Designing a nanobody against septicolysin

The surface this nanobody covers on the bacterial protein septicolysin is made of helices, with charged and polar side chains set among small hydrophobic patches.

Target sequence: MKLAEALNLRADLNKRISQLRMRLLSNAKVQENDVPAEDPEDLITELNQCLIEFEEIIGRINTTNCKTFYNDMSITELLAKRDAMALKASILRDFLVSASEKIDRYSNKEIRILSTVDVRKFQIEVDKISKELRQLDTKLQELNWTTELL

Starting nanobody: QVQLQESGGGLVQAGGSLRLSCTVSGRTFDNYALGWFRQAAGKGREFVAAMFWISEATYHTDSVKGRFTISKDSAKNTMYLQMNSLKPEDTAVYYCAHVDVNGFQFGPGDFSNWGQGTQVTVSS

Computed backbone of the complex, before any changes:
Amino acid sequence: MKLAEALNLRADLNKRISQLRMRLLSNAKVQENDVPAEDPEDLITELNQCLIEFEEIIGRINTTNCKTFYNDMSITELLAKRDAMALKASILRDFLVSASEKIDRYSNKEIRILSTVDVRKFQIEVDKISKELRQLDTKLQELNWTTELL
Amino acid sequence: QVQLQESGGGLVQAGGSLRLSCTVSGRTFDNYALGWFRQAAGKGREFVAAMFWISEATYHTDSVKGRFTISKDSAKNTMYLQMNSLKPEDTAVYYCAHVDVNGFQFGPGDFSNWGQGTQVTVSS
């Protein structure tokens, strides 16, 4: 199966496990002389089977990510790069917003507040990072559909 | 607690256009993606398109590629779906959904925090 199909199977198992959690909670207690709508032991058996499949698919996804390469980087390393680049882009955008607020008015103590950086120069850097991040996100999406699960 | 609100649905003739909006509120992480899904009467919910919030990278299902375009307005925390060349088979309730990207490799099945949906009806 493709890596993307494995990600969907993981998501489906998560949903099924979440539903089993709710069904177990709904069947944890009954009124005296009554029986639960579903047998908790049957629900636990199904849950254990789902968790076995969940453990297996996560293991295979992680193995595939470590052994699949693009430009001498594994998918695992590309995902780490994506997360770091996204964080950098976010922080620098926030910084530029703060630095771009040209406040010529004085504070309550008549002191001017000025920008510490060349805003135009840093905007070019943010635009470059954003473009590289977009290309990386696009490539990671492509790898999900073109990579066979190991 | 991410909350999503869709709007902009309505009735349109085949070949027409609509623009849907999805407004994000509540607590979010910095790096997330928003997705558009649709559900035709009597059918399951299907993935339509998504955008990574920070990178603005987009992803579309094949049936809407070239006809639908995603954009955003960061100041309003709003994603848009521009739907052009609408066909009767595009008739559905359209939902917005969210996924946290940080440290996560996700597929369409990982989206959550669904809005209430907006009806799109394309007449022949």

Residues are numbered sequentially along each chain, not by an antibody scheme. All structures and changes in binding come from a computational model that scores predicted interfaces; nothing here is measured.

The binder's Gln105, in CDR3, hydrogen-bonds to the target's Arg10, Asn65 and Asn144, Phe106 grazes the surface nearby, and Asp110 forms a salt bridge with Arg10. What happens if we change glutamine 105 to glutamate, phenylalanine 106 to tyrosine and aspartate 110 to lysine?

Prediction: Computed affinity decreases sharply, and the model cannot place the binder reliably. Lysine would put a positive charge beside Arg10, a plausible cause, though all three substitutions are suspects.

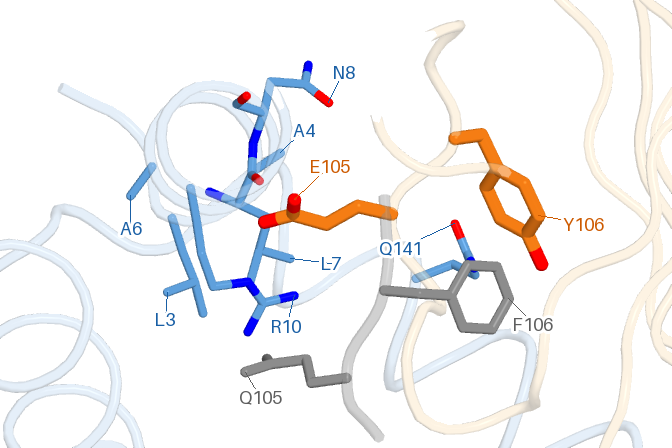
Glutamine 105 to glutamate and phenylalanine 106 to tyrosine, laid onto the earlier pose near Leu7, Arg10 and Gln141, with old side chains gray, new ones orange and target residues blue. Only one of the repeated predictions is pictured each time, with dashes for its possible hydrogen bonds; only those that persist from model to model count as bonds in the text.

Ala57, in CDR2, rests against the target's Arg134. How does alanine 57 to glycine fare alongside phenylalanine 106 to tyrosine?

Prediction: The variant is inferior by the score. Gly57 hardly reaches Arg134, and Tyr106 adds no contact, so the lost methyl group may be the cost.

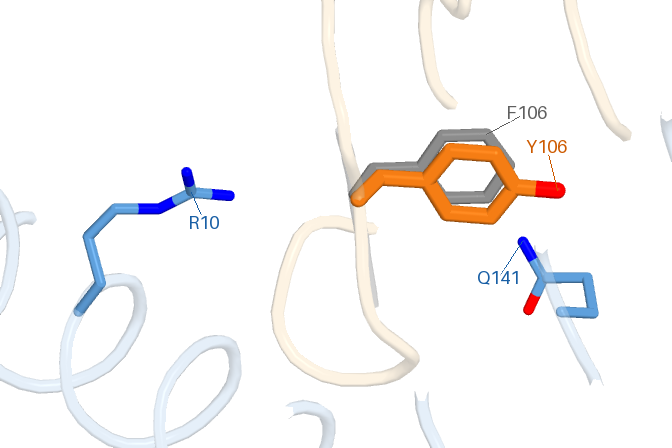
Phenylalanine 106 to tyrosine, with the target's Arg10 and Gln141.

The binder's Phe52 lies against the target's Asp137 and Gln141, Gly103 bonds through the backbone to Asp83, and Gly107 skims Leu7 and Asn8. What about phenylalanine 52 to tryptophan, glycine 103 to glutamine and glycine 107 to aspartate?

Prediction: Modelled affinity decreases steeply, with no dependable pose. Every substitution adds bulk, so crowding is possible.

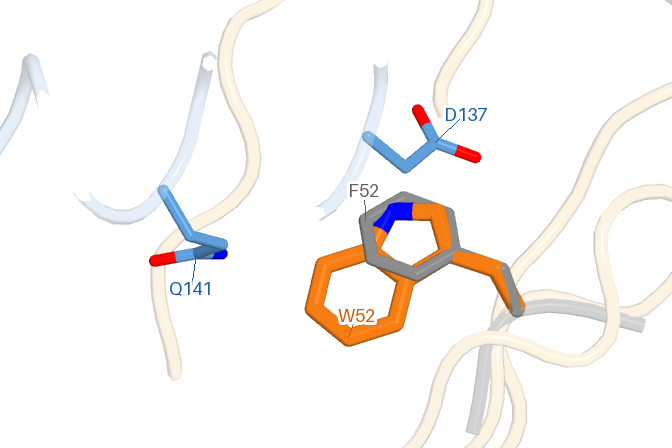
Phenylalanine 52 to tryptophan, with the target's Asp137 and Gln141.

Near Phe52, the binder's Ile54 sits on the target's Ala86 and Leu133 and makes a backbone bond to Arg93. What follows from phenylalanine 52 to tyrosine and isoleucine 54 to leucine?

Prediction: Computed affinity increases, making this the best design so far. Tyr52 adds a hydrogen bond to Gln141, and Leu54 extends its packing to Arg93. Either could account for the gain.

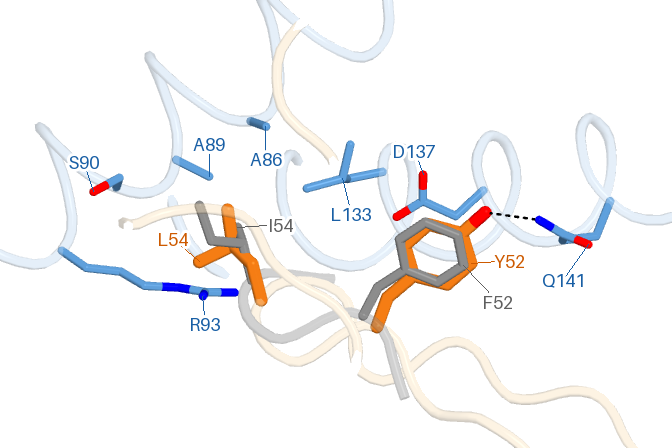
Isoleucine 54 to leucine and phenylalanine 52 to tyrosine, with the target's Ala86, Arg93, Leu133 and Gln141.

Tyr52 now bonds to the target's Gln141, while the binder's Ser55 nestles against Leu133 and Arg134 and hydrogen-bonds to Asp137. Suppose we change tyrosine 52 to valine and serine 55 to aspartate?

Prediction: The result is far inferior by the score, and its pose is uncertain. Asp55 would face another carboxylate in Asp137, and the two probably repel.

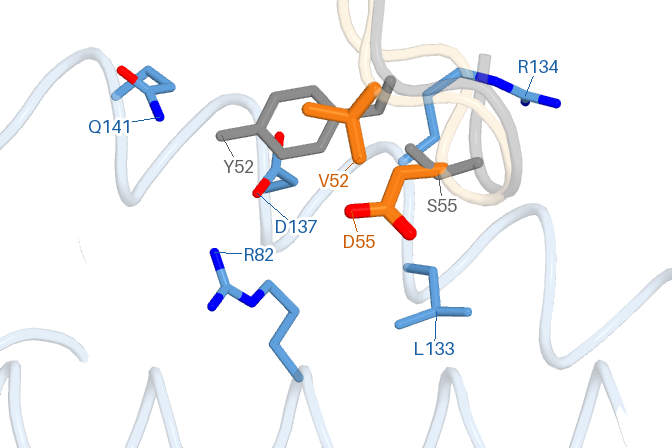
Serine 55 to aspartate and tyrosine 52 to valine, with the target's Arg134, Asp137 and Gln141.

Starting from those same contacts, what of tyrosine 52 to alanine and serine 55 to threonine?

Prediction: Expected affinity decreases greatly, again without a trustworthy pose. Alanine may be too small to cover Asp137, or threonine's extra methyl may fit poorly.

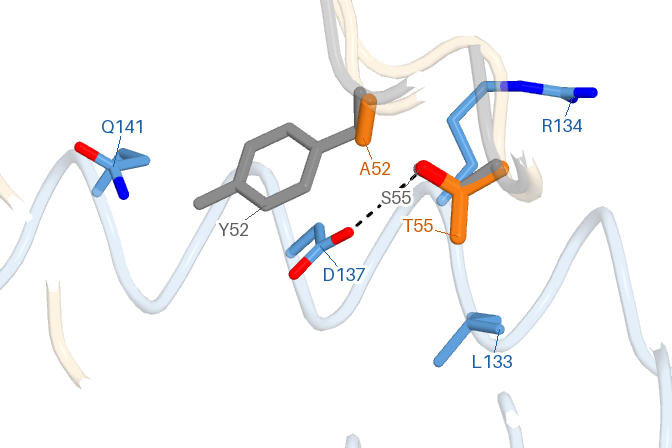
Serine 55 to threonine and tyrosine 52 to alanine, with the target's Leu133, Arg134 and Asp137.

Tyr52 covers the target's Asp137 and Gln141, Leu54 covers Ala86, Arg93 and Leu133, and Phe106 only brushes Gln141 and its neighbours. What do tyrosine 52 to valine, leucine 54 to isoleucine and phenylalanine 106 to tryptophan do?

Prediction: This variant is superior by the score and becomes the best design so far. Val52 and Ile54 touch less than their predecessors, but Trp106 lies on Gln141 and makes a backbone bond to it, and the binder's Tyr59 gains a bond to the backbone of Asp137. The larger ring may be compensating. Since valine is acceptable here, Asp55 looks the likelier culprit in their earlier pairing.

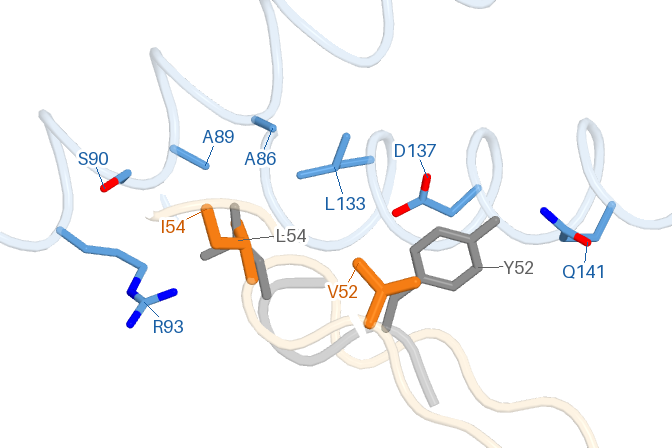
Leucine 54 to isoleucine and tyrosine 52 to valine, with the target's Ala86, Arg93, Asp137 and Gln141.

Val52 touches the target's Asp137, Val101 packs against Arg82 with a backbone bond, and Pro108 grazes Asn8. Where do valine 52 to arginine, valine 101 to isoleucine and proline 108 to leucine take us?

Prediction: Modelled affinity decreases. Arg52 forms a salt bridge with Asp137 but also approaches the positive Arg82, which may cancel the benefit. The other two add no contacts, and Trp106 loses its bond to Gln141.

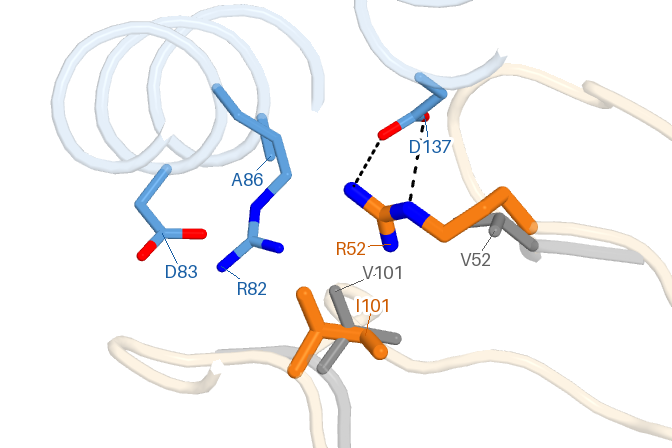
Valine 52 to arginine and valine 101 to isoleucine, with the target's Arg82 and Asp137.

Ile54 rests on the target's Ala86, and Ser55 both packs against and bonds to Asp137. What if we change isoleucine 54 to threonine and serine 55 to threonine?

Prediction: There is a large decrease in computed affinity. Thr54 makes a backbone bond to Arg93 but leaves Ala86. Thr55 keeps its hydrogen bonds, yet neither it nor Val52 now packs against Asp137. The loop seems to sit less snugly.

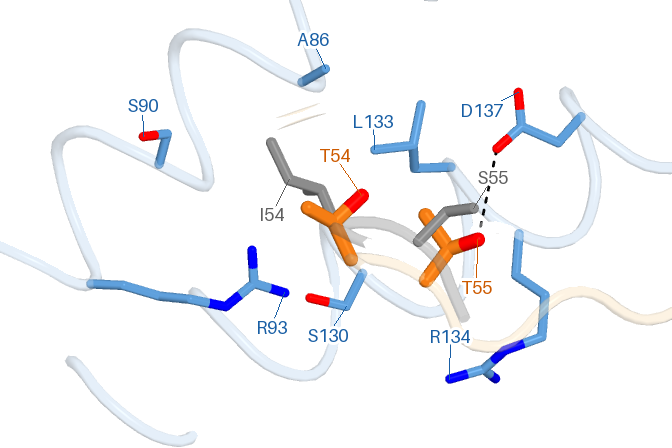
Serine 55 to threonine and isoleucine 54 to threonine, with the target's Ala86, Arg93 and Asp137.

Tyr59 bonds to the backbone of the target's Asp137 and lies on Gln141, while the binder's Asn102 scarcely meets Asp83. How do tyrosine 59 to phenylalanine and asparagine 102 to histidine compare?

Prediction: Expected affinity increases, and both substitutions are carried into the best design so far. Phe59 gives up the hydrogen bond but covers Thr138 as well as Gln141, and His102 settles on Asp83 and Leu87. The added ring packing probably outweighs the lost bond.

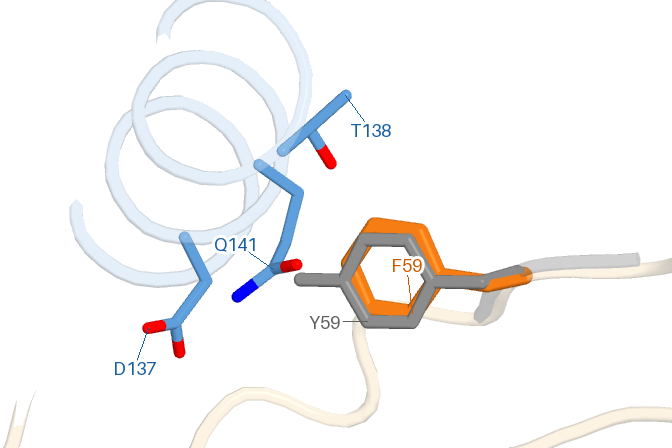
Tyrosine 59 to phenylalanine, with the target's Asp137, Thr138 and Gln141.

Phe59 spans the target's Thr138 and Gln141, and Phe104 lies on Arg10 with a backbone bond to Arg82. What comes of phenylalanine 59 to valine and phenylalanine 104 to alanine?

Prediction: By the score, the variant is inferior. Val59 loses Thr138, and Ala104 loses Arg10 while keeping the backbone bond. Both appear too short to replace a ring.

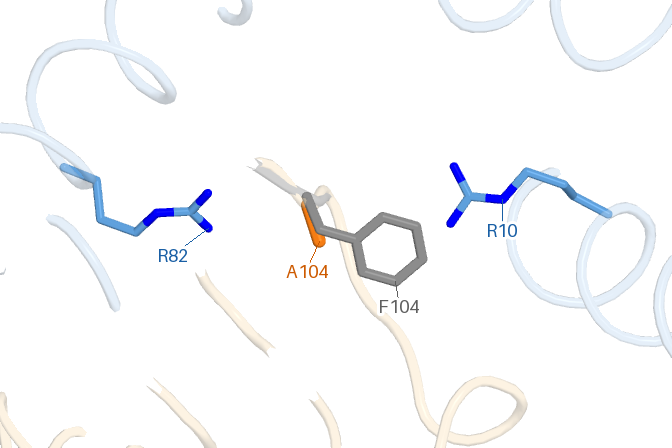
Phenylalanine 104 to alanine, with the target's Arg10 and Arg82.

The binder's Glu56 just brushes the target's Arg134, and Asp110 pairs with Arg10. What is the effect of glutamate 56 to glycine and aspartate 110 to leucine?

Prediction: Computed affinity decreases markedly. Gly56 stays peripheral. Leu110 finds Leu7 and Ala11, but the salt bridge is gone and Phe104 slips off Arg10. Hydrophobic contact seems a poor trade for that charge pair.

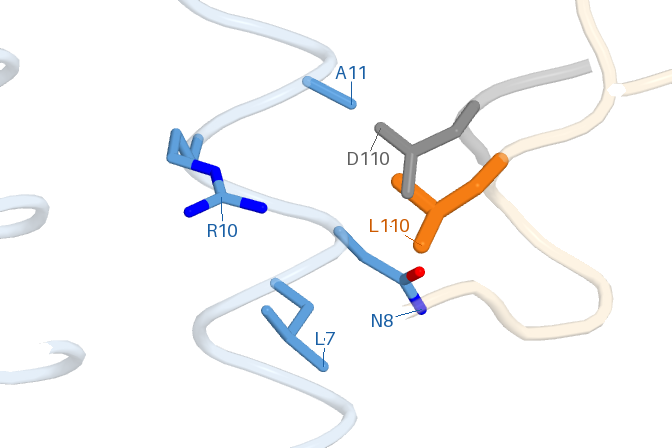
Aspartate 110 to leucine, with the target's Leu7, Arg10 and Ala11.

Phe104 and Asp110 both engage the target's Arg10, and Gly109 makes a backbone bond to Lys15. What about phenylalanine 104 to leucine, glycine 109 to serine and aspartate 110 to glutamine?

Prediction: Modelled affinity decreases. Ser109 trades Lys15 for a hydrogen bond to Asn8, while Leu104, Gln110 and even the unchanged Gln105 let go of Arg10. Releasing that arginine is the likely cost.

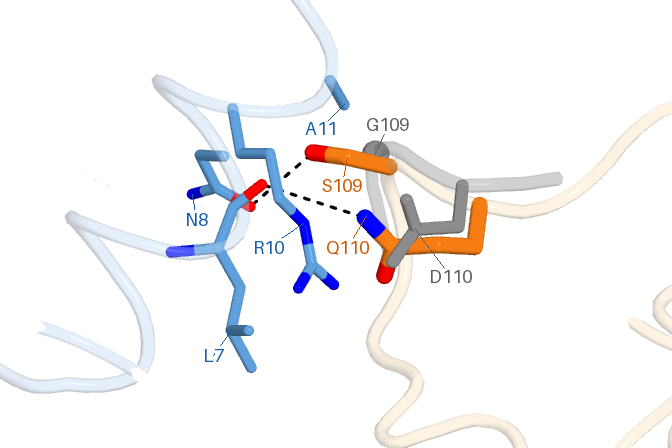
Glycine 109 to serine and aspartate 110 to glutamine, with the target's Asn8 and Arg10.

Asp30, in CDR1, now only skims the target's Leu87, and Gly103 has its backbone bond to Asp83. Suppose we change aspartate 30 to tyrosine and glycine 103 to valine?

Prediction: The pair is inferior by the score. Tyr30 spreads over Ala86, Leu87 and Ser90, and Val103 keeps the bond, but His102 no longer packs on Asp83 or Leu87. Either larger side chain could be displacing it.

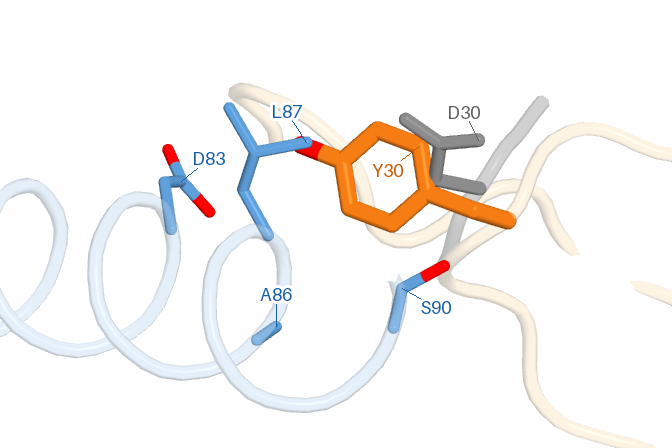
Aspartate 30 to tyrosine, with the target's Ala86, Leu87 and Ser90.

Ile54 contacts the target's Ala86, Leu133 and Arg93, Phe104 lies on Arg10, and Gly109 bonds to Lys15. What happens with isoleucine 54 to methionine, phenylalanine 104 to tyrosine and glycine 109 to arginine?

Prediction: Computed affinity is essentially unchanged, so the best design so far stands. Met54 keeps the hydrophobic packing but loses the Arg93 bond, Tyr104 adds a hydrogen bond to Arg10, and Arg109 forms a salt bridge with Asp12. Gains and losses may balance.

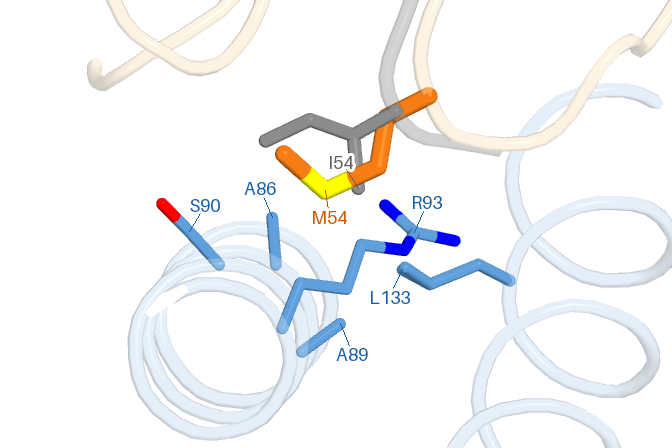
Isoleucine 54 to methionine, with the target's Ala86, Arg93 and Leu133.

With Ala57 against the target's Arg134 and Gly103 bonded to Asp83, how do alanine 57 to proline and glycine 103 to tyrosine fare?

Prediction: The variant is far inferior by the score. Pro57 still touches Arg134, but Tyr103 loses the Asp83 bond, and Val52, Ile54 and Ser55 all shed packing. Proline's rigidity or tyrosine's bulk may shift the loops.

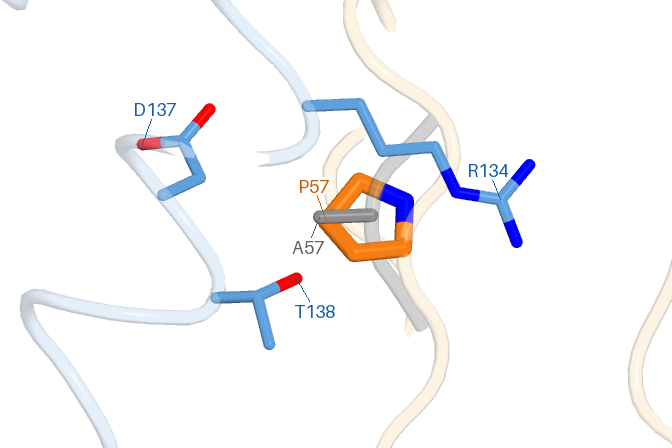
Alanine 57 to proline, with the target's Arg134, Asp137 and Thr138.

Ile54 covers the target's Ala86 and Leu133, Phe59 covers Thr138 and Gln141, and Val101 leans on Arg82. What follows from isoleucine 54 to alanine, phenylalanine 59 to tyrosine and valine 101 to asparagine?

Prediction: Expected affinity decreases sharply, even though Tyr59 and Asn101 add hydrogen bonds to Asp137, and Asn101 another to Arg82. Ala54 leaves the hydrophobic patch uncovered, which probably matters more.

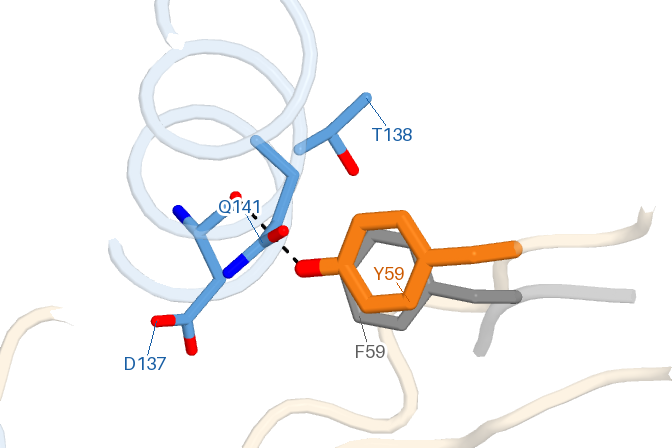
Phenylalanine 59 to tyrosine, with the target's Asp137, Thr138 and Gln141.

The best design overall carries phenylalanine 52 to valine, tyrosine 59 to phenylalanine, asparagine 102 to histidine and phenylalanine 106 to tryptophan. Its predicted affinity is far above that of the start, and its interface is modelled with confidence.

Final nanobody: QVQLQESGGGLVQAGGSLRLSCTVSGRTFDNYALGWFRQAAGKGREFVAAMVWISEATFHTDSVKGRFTISKDSAKNTMYLQMNSLKPEDTAVYYCAHVDVHGFQWGPGDFSNWGQGTQVTVSS

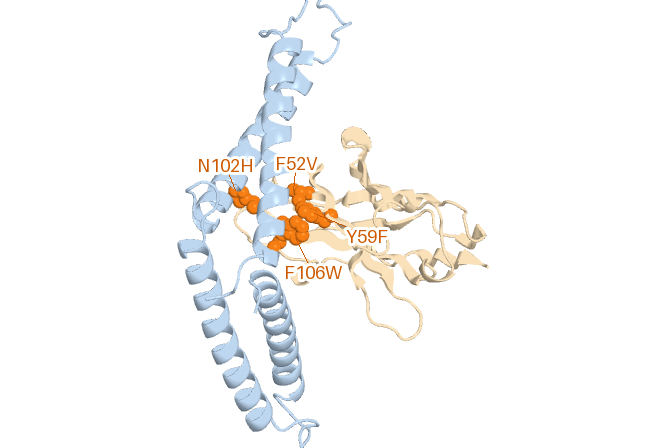
The whole final complex, with the target pale blue, the binder pale orange and side chains that differ from the start as orange spheres.

What does this target want from a binder? Substitutions always came in groups, so each preference is an inference. In CDR3, the predictions favor surrounding the target's Arg10 with aspartate at 110, an aromatic ring at 104 and the original glutamine at 105. They favor valine at 101 against Arg82, histidine at 102 over Asp83 and Leu87, glycine at 103, and tryptophan at 106 on Gln141.

In CDR2, they favor an uncharged side chain such as valine at 52, a sizeable hydrophobic one at 54 over Ala86 and Leu133, serine at 55 bonded to Asp137, alanine at 57, and phenylalanine at 59 across Thr138 and Gln141. They argue against removing the negative charge at 110, shrinking 54, enlarging 55 or 103, placing like charges together, and giving up hydrophobic packing for extra hydrogen bonds.